# Designing a nanobody against a BolA family protein

The target was a BolA family transcriptional regulator from unclassified Alphaproteobacteria, possibly a single domain of the full protein. The site comprised an N-terminal helix, the loop and strand that follow it, and the C-terminal tail. All structures and outcomes described here were computed, and none was measured.

Target sequence: MSLRERIISILTKELTPIYINVVDFSEKHRGHAGYGEKGESHFDVVVVSDRFSGKSRVERQKLVYGFLAEEMKTQIHALTLKTLTVEEADKRQLFQ

Starting nanobody sequence: QVQLVESGGGSVQAGGSLRLSCAASGKLSSISTLGWFRQAPGKEREGVAALLRIVDRTYYADSVKGRFTVSLDNAKNTVYLQMNSLKPEDTALYYCAADENYWRRPPRVSVVNYWGQGTQVTVSA

Predicted complex (target, then binder):
């Protein structure tokens, strides 16, 4: 299971999201410090979940970092997050 | 790049069954969601069912829940849609879809990464 797949699996389990986008940007950072053995160290993550309702941006980020704590210590060098409620995602016209 | 080829469409009387197949090939390691959409004449393409590969979970539109079943044969890289108790309202062009993104609710069609050519399903009264 790739690190990308592990991120999706963990966040799916913890947040019951309706949408996750995980983009591995490690290839664009090849040769930089923190480049992983499998090339999976830099990720952009978009996650849409009602578990974020009523939480500030900082609180949402703390939740996600908490769920990925072990991966952040060992494999993820950089993680950029966009954390949306379902309502916020609907305003961005993401869904049907 | 990913290629999707649907088959199994046809004509059936109401109450009948059909099984659609979608053979997937190419770079499949990044695909998180495999699914089925349909487009009836004069309507927008709508999501029908999806399989969330990584977590082995499924999604169904309310209109088909209990009648349709999506499944995956990993050995053949083939996703199936078993359609039972078919109704005239199920008449549509059915599309296989594959997406790097995980989604439980169908996104806008412009966001989905890969589409098949479609297979016609016609249900007579």
């Amino acid at each position: 299971m790739s690190l990308r797949e592990r991120i999706i699996s963990i966040l799916t389990k913890e947040l019951t999201p309706i949408y996750i986008n995980v983009v591995d940007f490690s290839e664009k950072h090849r040769g930089h410090a923190g480049y992983g053995e499998k090339g999976e160290s830099h990720f952009d993550v978009v996650v849409v979940s009602d578990r974020f309702s009523g939480k500030s941006r900082v609180e949402r980020q703390k939740l996600v970092y908490g769920f990925l704590a072990e991966e952040m210590k060992t494999q993820i060098h950089a993680l950029t997050l966009k954390t949306l409620t379902v309502e916020e995602a609907d305003k961005r016209q993401l869904f049907q | 790049q990913v290629q999707l080829v649907e088959s199994g469409g046809g004509s059936v009387q109401a109450g009948g069954s059909l099984r659609l197949s979608c053979a997937a090939s190419g770079k499949l390691s990044s695909i998180s969601t495999l699914g089925w959409f349909r487009q009836a004449p004069g309507k927008e393409r709508e999501g029908v069912a999806a399989l969330l590969r990584i977590v082995d979970r499924t999604y169904y539109a309310d209109s088909v829940k209990g009648r349709f079943t999506v499944s995956l044969d990993n050995a053949k890289n083939t996703v199936y849609l078993q359609m039972n108790s078919l109704k005239p309202e199920d008449t549509a062009l059915y599309y296989c879809a594959a997406d790097e993104n995980y989604w439980r609710r169908p996104p806008r069609v412009s966001v989905v990464n890969y589409w098949g050519q479609g297979t016609q399903v016609t249900v007579s009264a």

Residues are numbered sequentially along each chain, without an antibody numbering scheme. In the starting model, the binder's CDR1 met target R4, and CDR2 rested on the helix at E5, I8, S9 and T12. CDR3 followed the target's strand from I18 to N21 and reached the tail, where the framework also bonded to Q96. Each variant was built on, and compared with, the best design so far, called the parent.

## 1. Positions 32, 57 and 109

This variant combined S to Y at position 32, R to L at position 57 and V to S at position 109, and the predicted verdict was destabilizing for binding. In the parent, binder S32 in CDR1 hydrogen-bonded to target R4, R57 in CDR2 made no consistent contact, and V109 in CDR3 grazed target Q96. The variant could not be placed reliably on the target. A bulky ring may have fitted poorly beside R4, but no mutation was isolated. The starting design remained the parent.

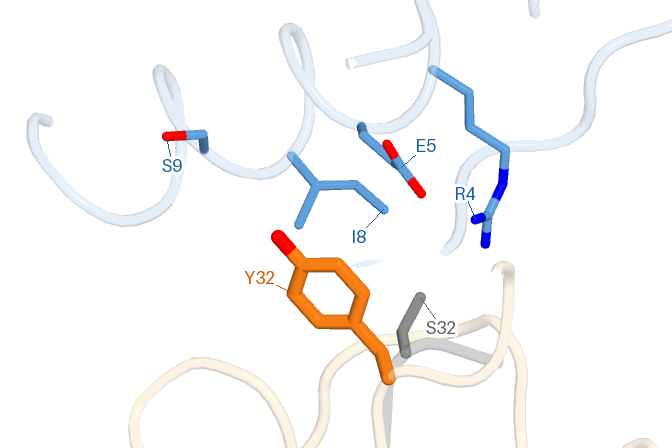
S to Y at position 32 near target R4, E5, I8 and S9, with the old side chain in gray, the new one in orange and target residues in blue. Throughout, dashed lines are the polar contacts of just the one model drawn; the description keeps to bonds found in a majority of the models.

## 2. Positions 101, 105 and 111

Introduced together into CDR3, N to V at position 101, R to G at position 105 and V to L at position 111 were a large improvement for predicted binding. Binder N101 had both packed against and hydrogen-bonded to target Y19 and N21, whereas V101 only packed. G105 gave up arginine's salt bridge to target D90 and its contact with F95, and just brushed I18. Position 111, previously without a steady contact, now lightly touched target Y19, L94 and F95.

The wider interface also shifted. Binder R45, G47 and P106 lost their backbone hydrogen bonds to target Q96. Meanwhile, binder W103 settled against target I18, the S29 backbone bonded to R4, and R53 formed a salt bridge with E5. Nonpolar packing along the strand may have outweighed the lost polar bonds, although the credit could not be divided. All three mutations were carried forward.

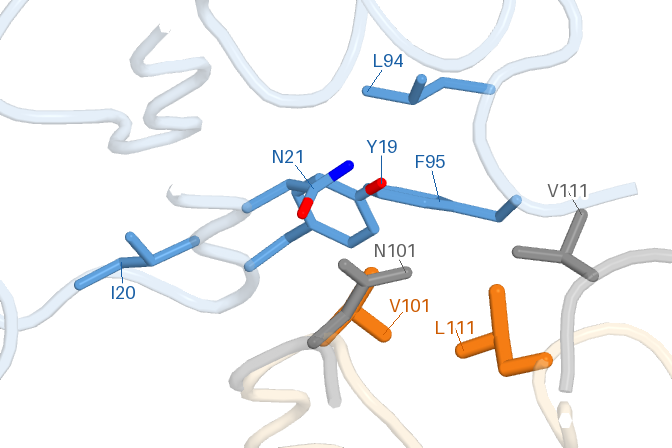
N to V at position 101 and V to L at position 111, with target Y19, I20, N21, L94 and F95.

## 3. Position 30

Under S to T at position 30, predicted binding was preserved. This CDR1 residue bonded to target R4 through its backbone, which threonine did equally well. Binder Y102 lost contact with target I8 at no evident cost. The parent was retained.

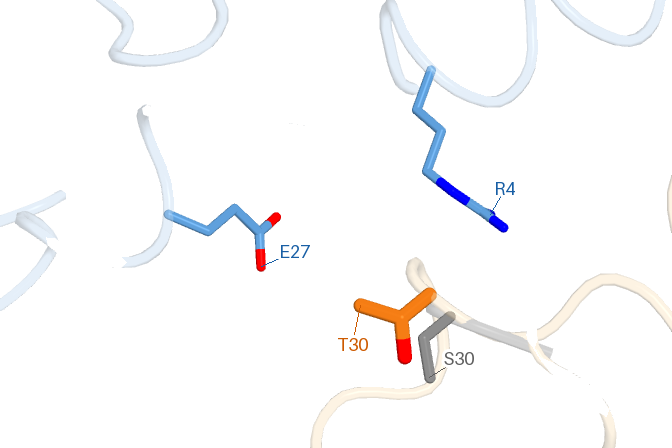
S to T at position 30, with target R4 and E27.

## 4. Positions 30, 31 and 102

S to F at position 30, I to V at position 31 and Y to F at position 102 together were a predicted loss for binding. In CDR1, F30 lost the backbone bond to target R4 and only grazed R4 and E27, while V31 lost isoleucine's faint contact with R4. In CDR3, F102 kept the backbone pairing with target I20 and the packing on I8, Y19 and I20, but no longer covered T12, P17 or I18. Either the weaker hold on R4 or the smaller footprint of the ring could have been responsible. The variant was discarded.

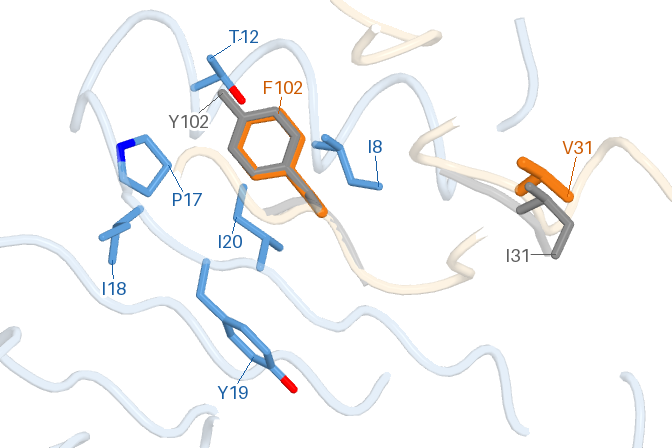
Y to F at position 102 and I to V at position 31, with target I8, T12 and P17 through I20.

## 5. Positions 32, 100 and 107

When S to I at position 32, E to L at position 100 and P to L at position 107 were introduced, the predicted verdict was severe impairment. Binder S32 and the backbone of E100 had both bonded to target R4, while P107 in CDR3 made no regular contact. No dependable complex emerged. Greasy side chains were plausibly poor neighbors for the charged arginine, though losing proline might also have loosened CDR3. None of the mutations was kept.

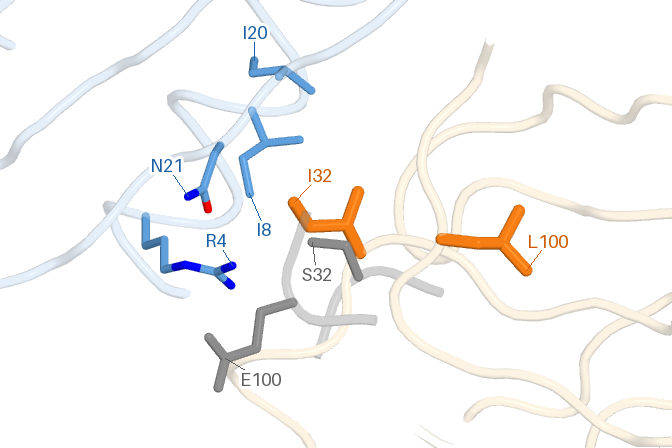
S to I at position 32 and E to L at position 100, with target R4, I8, I20 and N21.

## 6. Position 29

The variant with S to T at position 29 had predicted binding on par with the parent's. As at position 30, the CDR1 backbone held its hydrogen bond to target R4, so the extra methyl group apparently mattered little. Serine was retained.

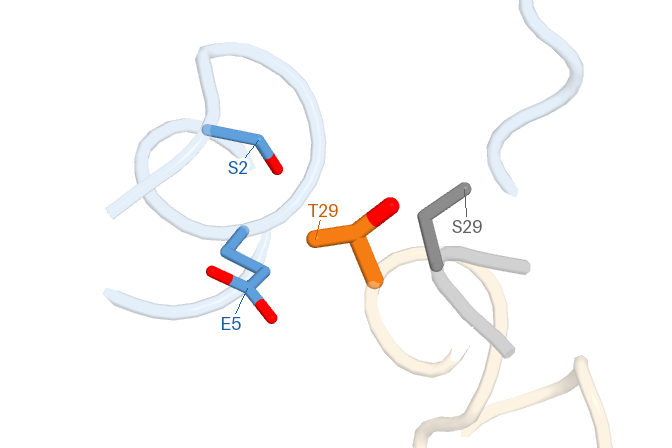
S to T at position 29, with target S2 and E5.

## 7. Position 110

The mutation here was S to Y at position 110, and it was predicted to destabilize binding. In CDR3, S110 hydrogen-bonded to the backbone of target F95. Tyrosine kept such a bond and added packing on F95, while binder Y102 lost contact with target I8. That same loss had been harmless in variant 3, so the contacts did not explain the decline. The parent stood.

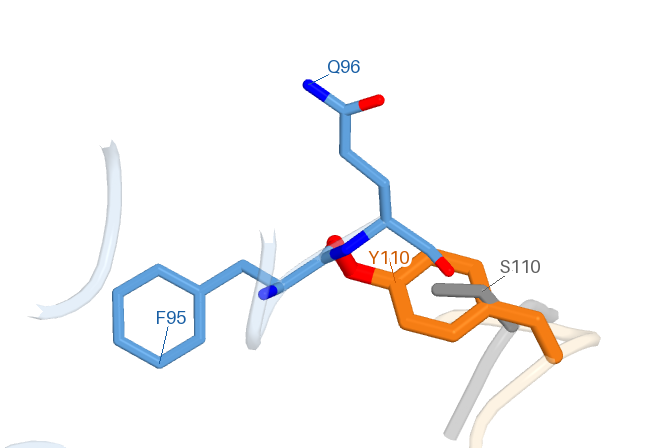
S to Y at position 110, with target F95 and Q96.

## 8. Position 31

Introduced into CDR1, I to T at position 31 was a major setback for predicted binding. I31 had made only slight contact with target R4, whereas T31 packed on E5 and I8. Binder S29 and S30 switched their hydrogen bonds from R4 to E5, and S32 also let go of R4. Isoleucine therefore seemed to matter by holding the loop in position, and the new contacts were apparently poor compensation. I31 was kept.

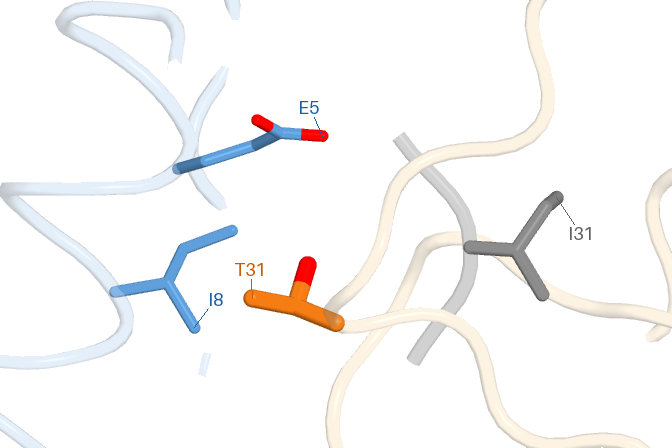
I to T at position 31 with target E5 and I8, the old binder laid onto the new pose.

## 9. Position 32

Under S to D at position 32, predicted binding was improved. Serine's hydrogen bond to target R4 became a salt bridge. A carboxylate complements both the charge and the hydrogen-bond donors of arginine, which probably explained the gain and fitted the poor showing of variants bearing Y or I here. Binder Y102 again lost contact with target I8. This variant became the parent.

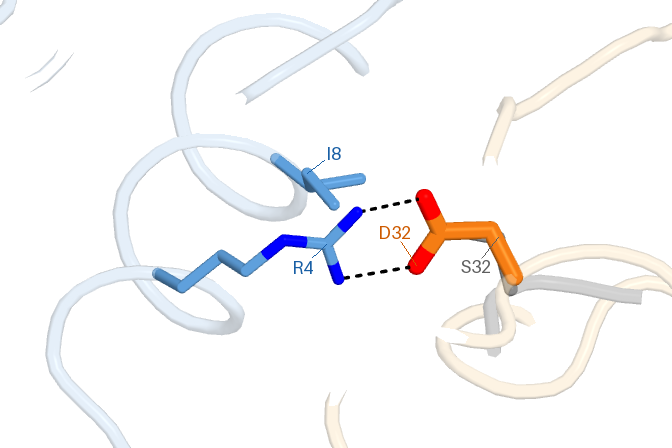
S to D at position 32, with target R4 and I8.

## 10. Positions 102, 103 and 108

Y to V at position 102, W to I at position 103 and R to L at position 108 together were a heavy predicted loss for binding. In the parent's CDR3, Y102 spanned target T12 and P17 through I20, W103 covered I18, Y19 and F95, and R108 packed on F95 and bonded to its backbone. The variant had no trustworthy binding pose. Shorter aliphatic side chains probably could not cover this broad surface, though their separate effects were unknown. The parent was unchanged.

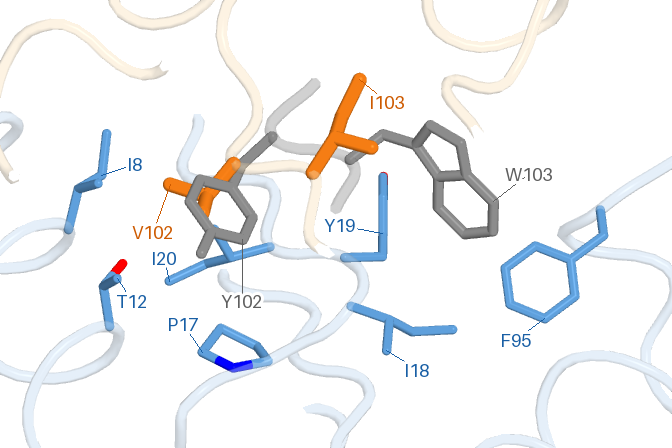
Y to V at position 102 and W to I at position 103, with target I8, T12, P17 through I20 and F95.

## 11. Position 54

When I to V at position 54 was introduced, the predicted verdict was improvement. Both residues packed from CDR2 onto target E5, I8 and S9, but with valine, binder Y102 regained contact with I8. The shorter side chain may have let the helix sit more snugly, although that contact had not reliably tracked earlier outcomes. V54 was carried forward.

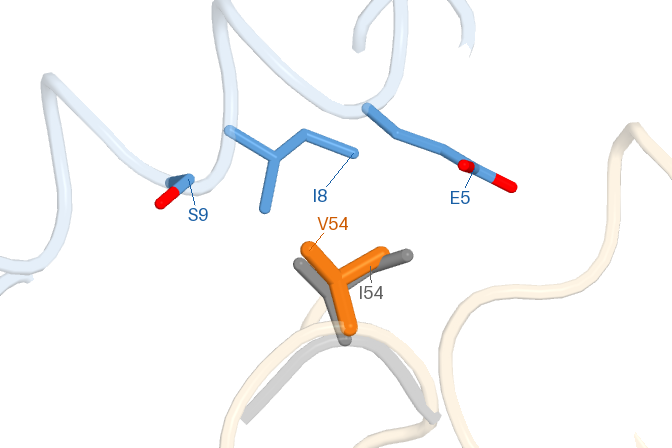
I to V at position 54, with target E5, I8 and S9.

## 12. Position 101

The variant with V to L at position 101 was predicted to bind far more weakly than the parent. Valine had packed from CDR3 against target Y19 and N21, and with leucine no convincing pose was found. The longer side chain may have crowded the strand, disturbing the backbone pairing next door at position 102. Valine stayed.

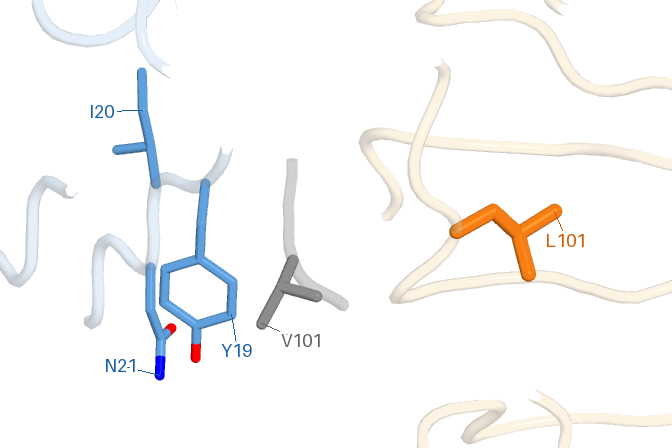
V to L at position 101 with target Y19, I20 and N21, the variant laid onto the parent's pose.

## 13. Position 104

The mutation was R to F at position 104, and the predicted verdict was strongly destabilizing for binding. In CDR3, R104 hydrogen-bonded to the backbone of target T16 and both packed and paired backbones with I18. Phenylalanine kept the pairing and spread over T12 and P17 through I20, but could not bond to T16. Binder Y102 lost target T12, and binder R53 lost both its salt bridge to E5 and its like-charge approach to R4. The ring seemingly competed for the surface that Y102 occupied, and it was not adopted.

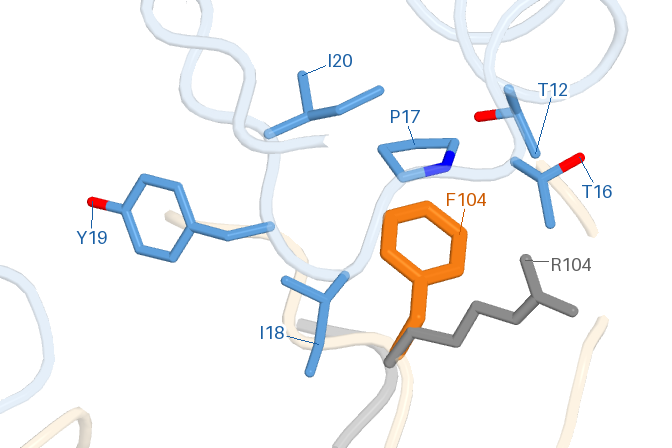
R to F at position 104, with target T12 and T16 through I20.

## 14. Position 102

Introduced alone, Y to W at position 102 was a large setback for predicted binding. Tryptophan kept the backbone pairing with target I20 and most of the packing, but lost Y19. Binder R104 gained a bond to the backbone of target P17, while R53 again parted from E5 and R4. The larger ring may have nudged CDR2 out of position on the helix. Tyrosine was retained.

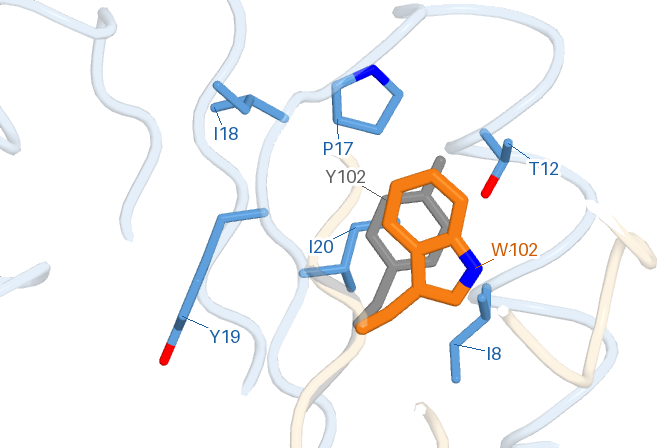
Y to W at position 102, with target I8, T12 and P17 through I20.

## 15. Position 105

Under G to S at position 105, predicted binding was greatly impaired. Glycine had only skimmed target I18, yet the serine variant could not be positioned with confidence. The rearranged CDR3 may have needed glycine's backbone freedom or its lack of a side chain, even though the starting interface had accommodated arginine. G105 remained.

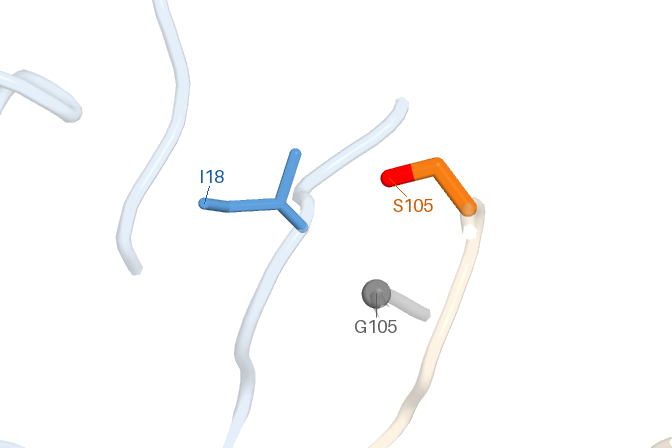
G to S at position 105, with target I18.

## 16. Positions 32, 54 and 101

D to I at position 32, V to I at position 54 and V to G at position 101 together were a large predicted loss for binding. They removed the charge facing target R4, restored the less favored residue against E5, I8 and S9, and deleted the side chain resting on Y19 and N21. No reliable pose resulted. Because I54 had supported a pose earlier, the other mutations were the likelier causes. The parent was retained.

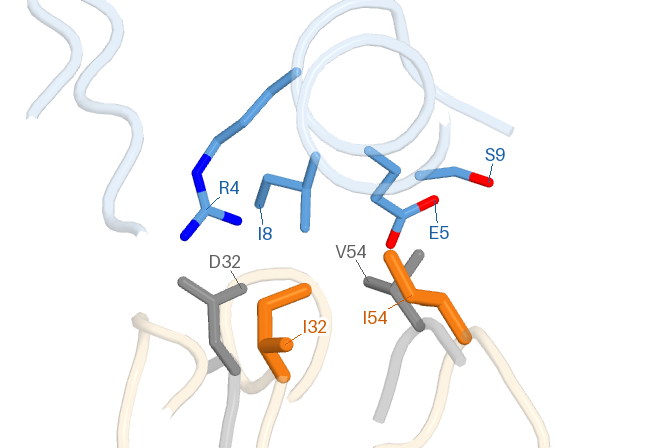
V to I at position 54 and D to I at position 32, with target R4, E5, I8 and S9.

## The final design

Variant 11 was the best overall, with a confidently modelled interface and far better predicted binding than the start. It carried D32, V54, V101, G105 and L111.

Final sequence: QVQLVESGGGSVQAGGSLRLSCAASGKLSSIDTLGWFRQAPGKEREGVAALLRVVDRTYYADSVKGRFTVSLDNAKNTVYLQMNSLKPEDTALYYCAADEVYWRGPPRVSLVNYWGQGTQVTVSA

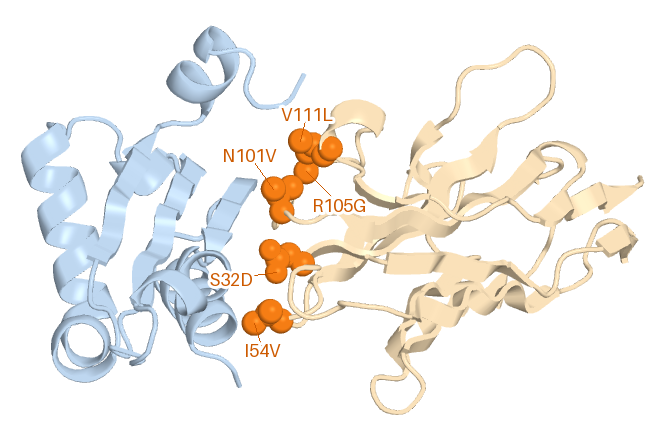
The whole final complex, with the target in pale blue, the binder in pale orange and side chains that differ from the start as orange spheres.

## What the predictions favor

At the target's helix, the predictions favored an acidic side chain at binder position 32 facing R4, with isoleucine at 31 apparently positioning CDR1. Positions 29 and 30 each accepted serine or threonine. Valine at 54 suited E5, I8 and S9, alongside V55 on target T12 and R53 paired with target E5.

Along the target's strand, they favored a closely fitted CDR3: compact valine at 101, tyrosine at 102 and arginine at 104, with the latter two pairing their backbones with target I20 and I18. Glycine was preferred to serine at 105. Binder W103, R108 and S110 held the tail around F95, although W103 and R108 were never changed alone.

The predictions argued against nonpolar replacements facing R4, added bulk at positions 101, 102, 105 and 110, and an aromatic ring at 104. Extra contacts often accompanied worse predicted binding, whereas charge complementarity at R4 and side chains sized to the helix and strand were favored.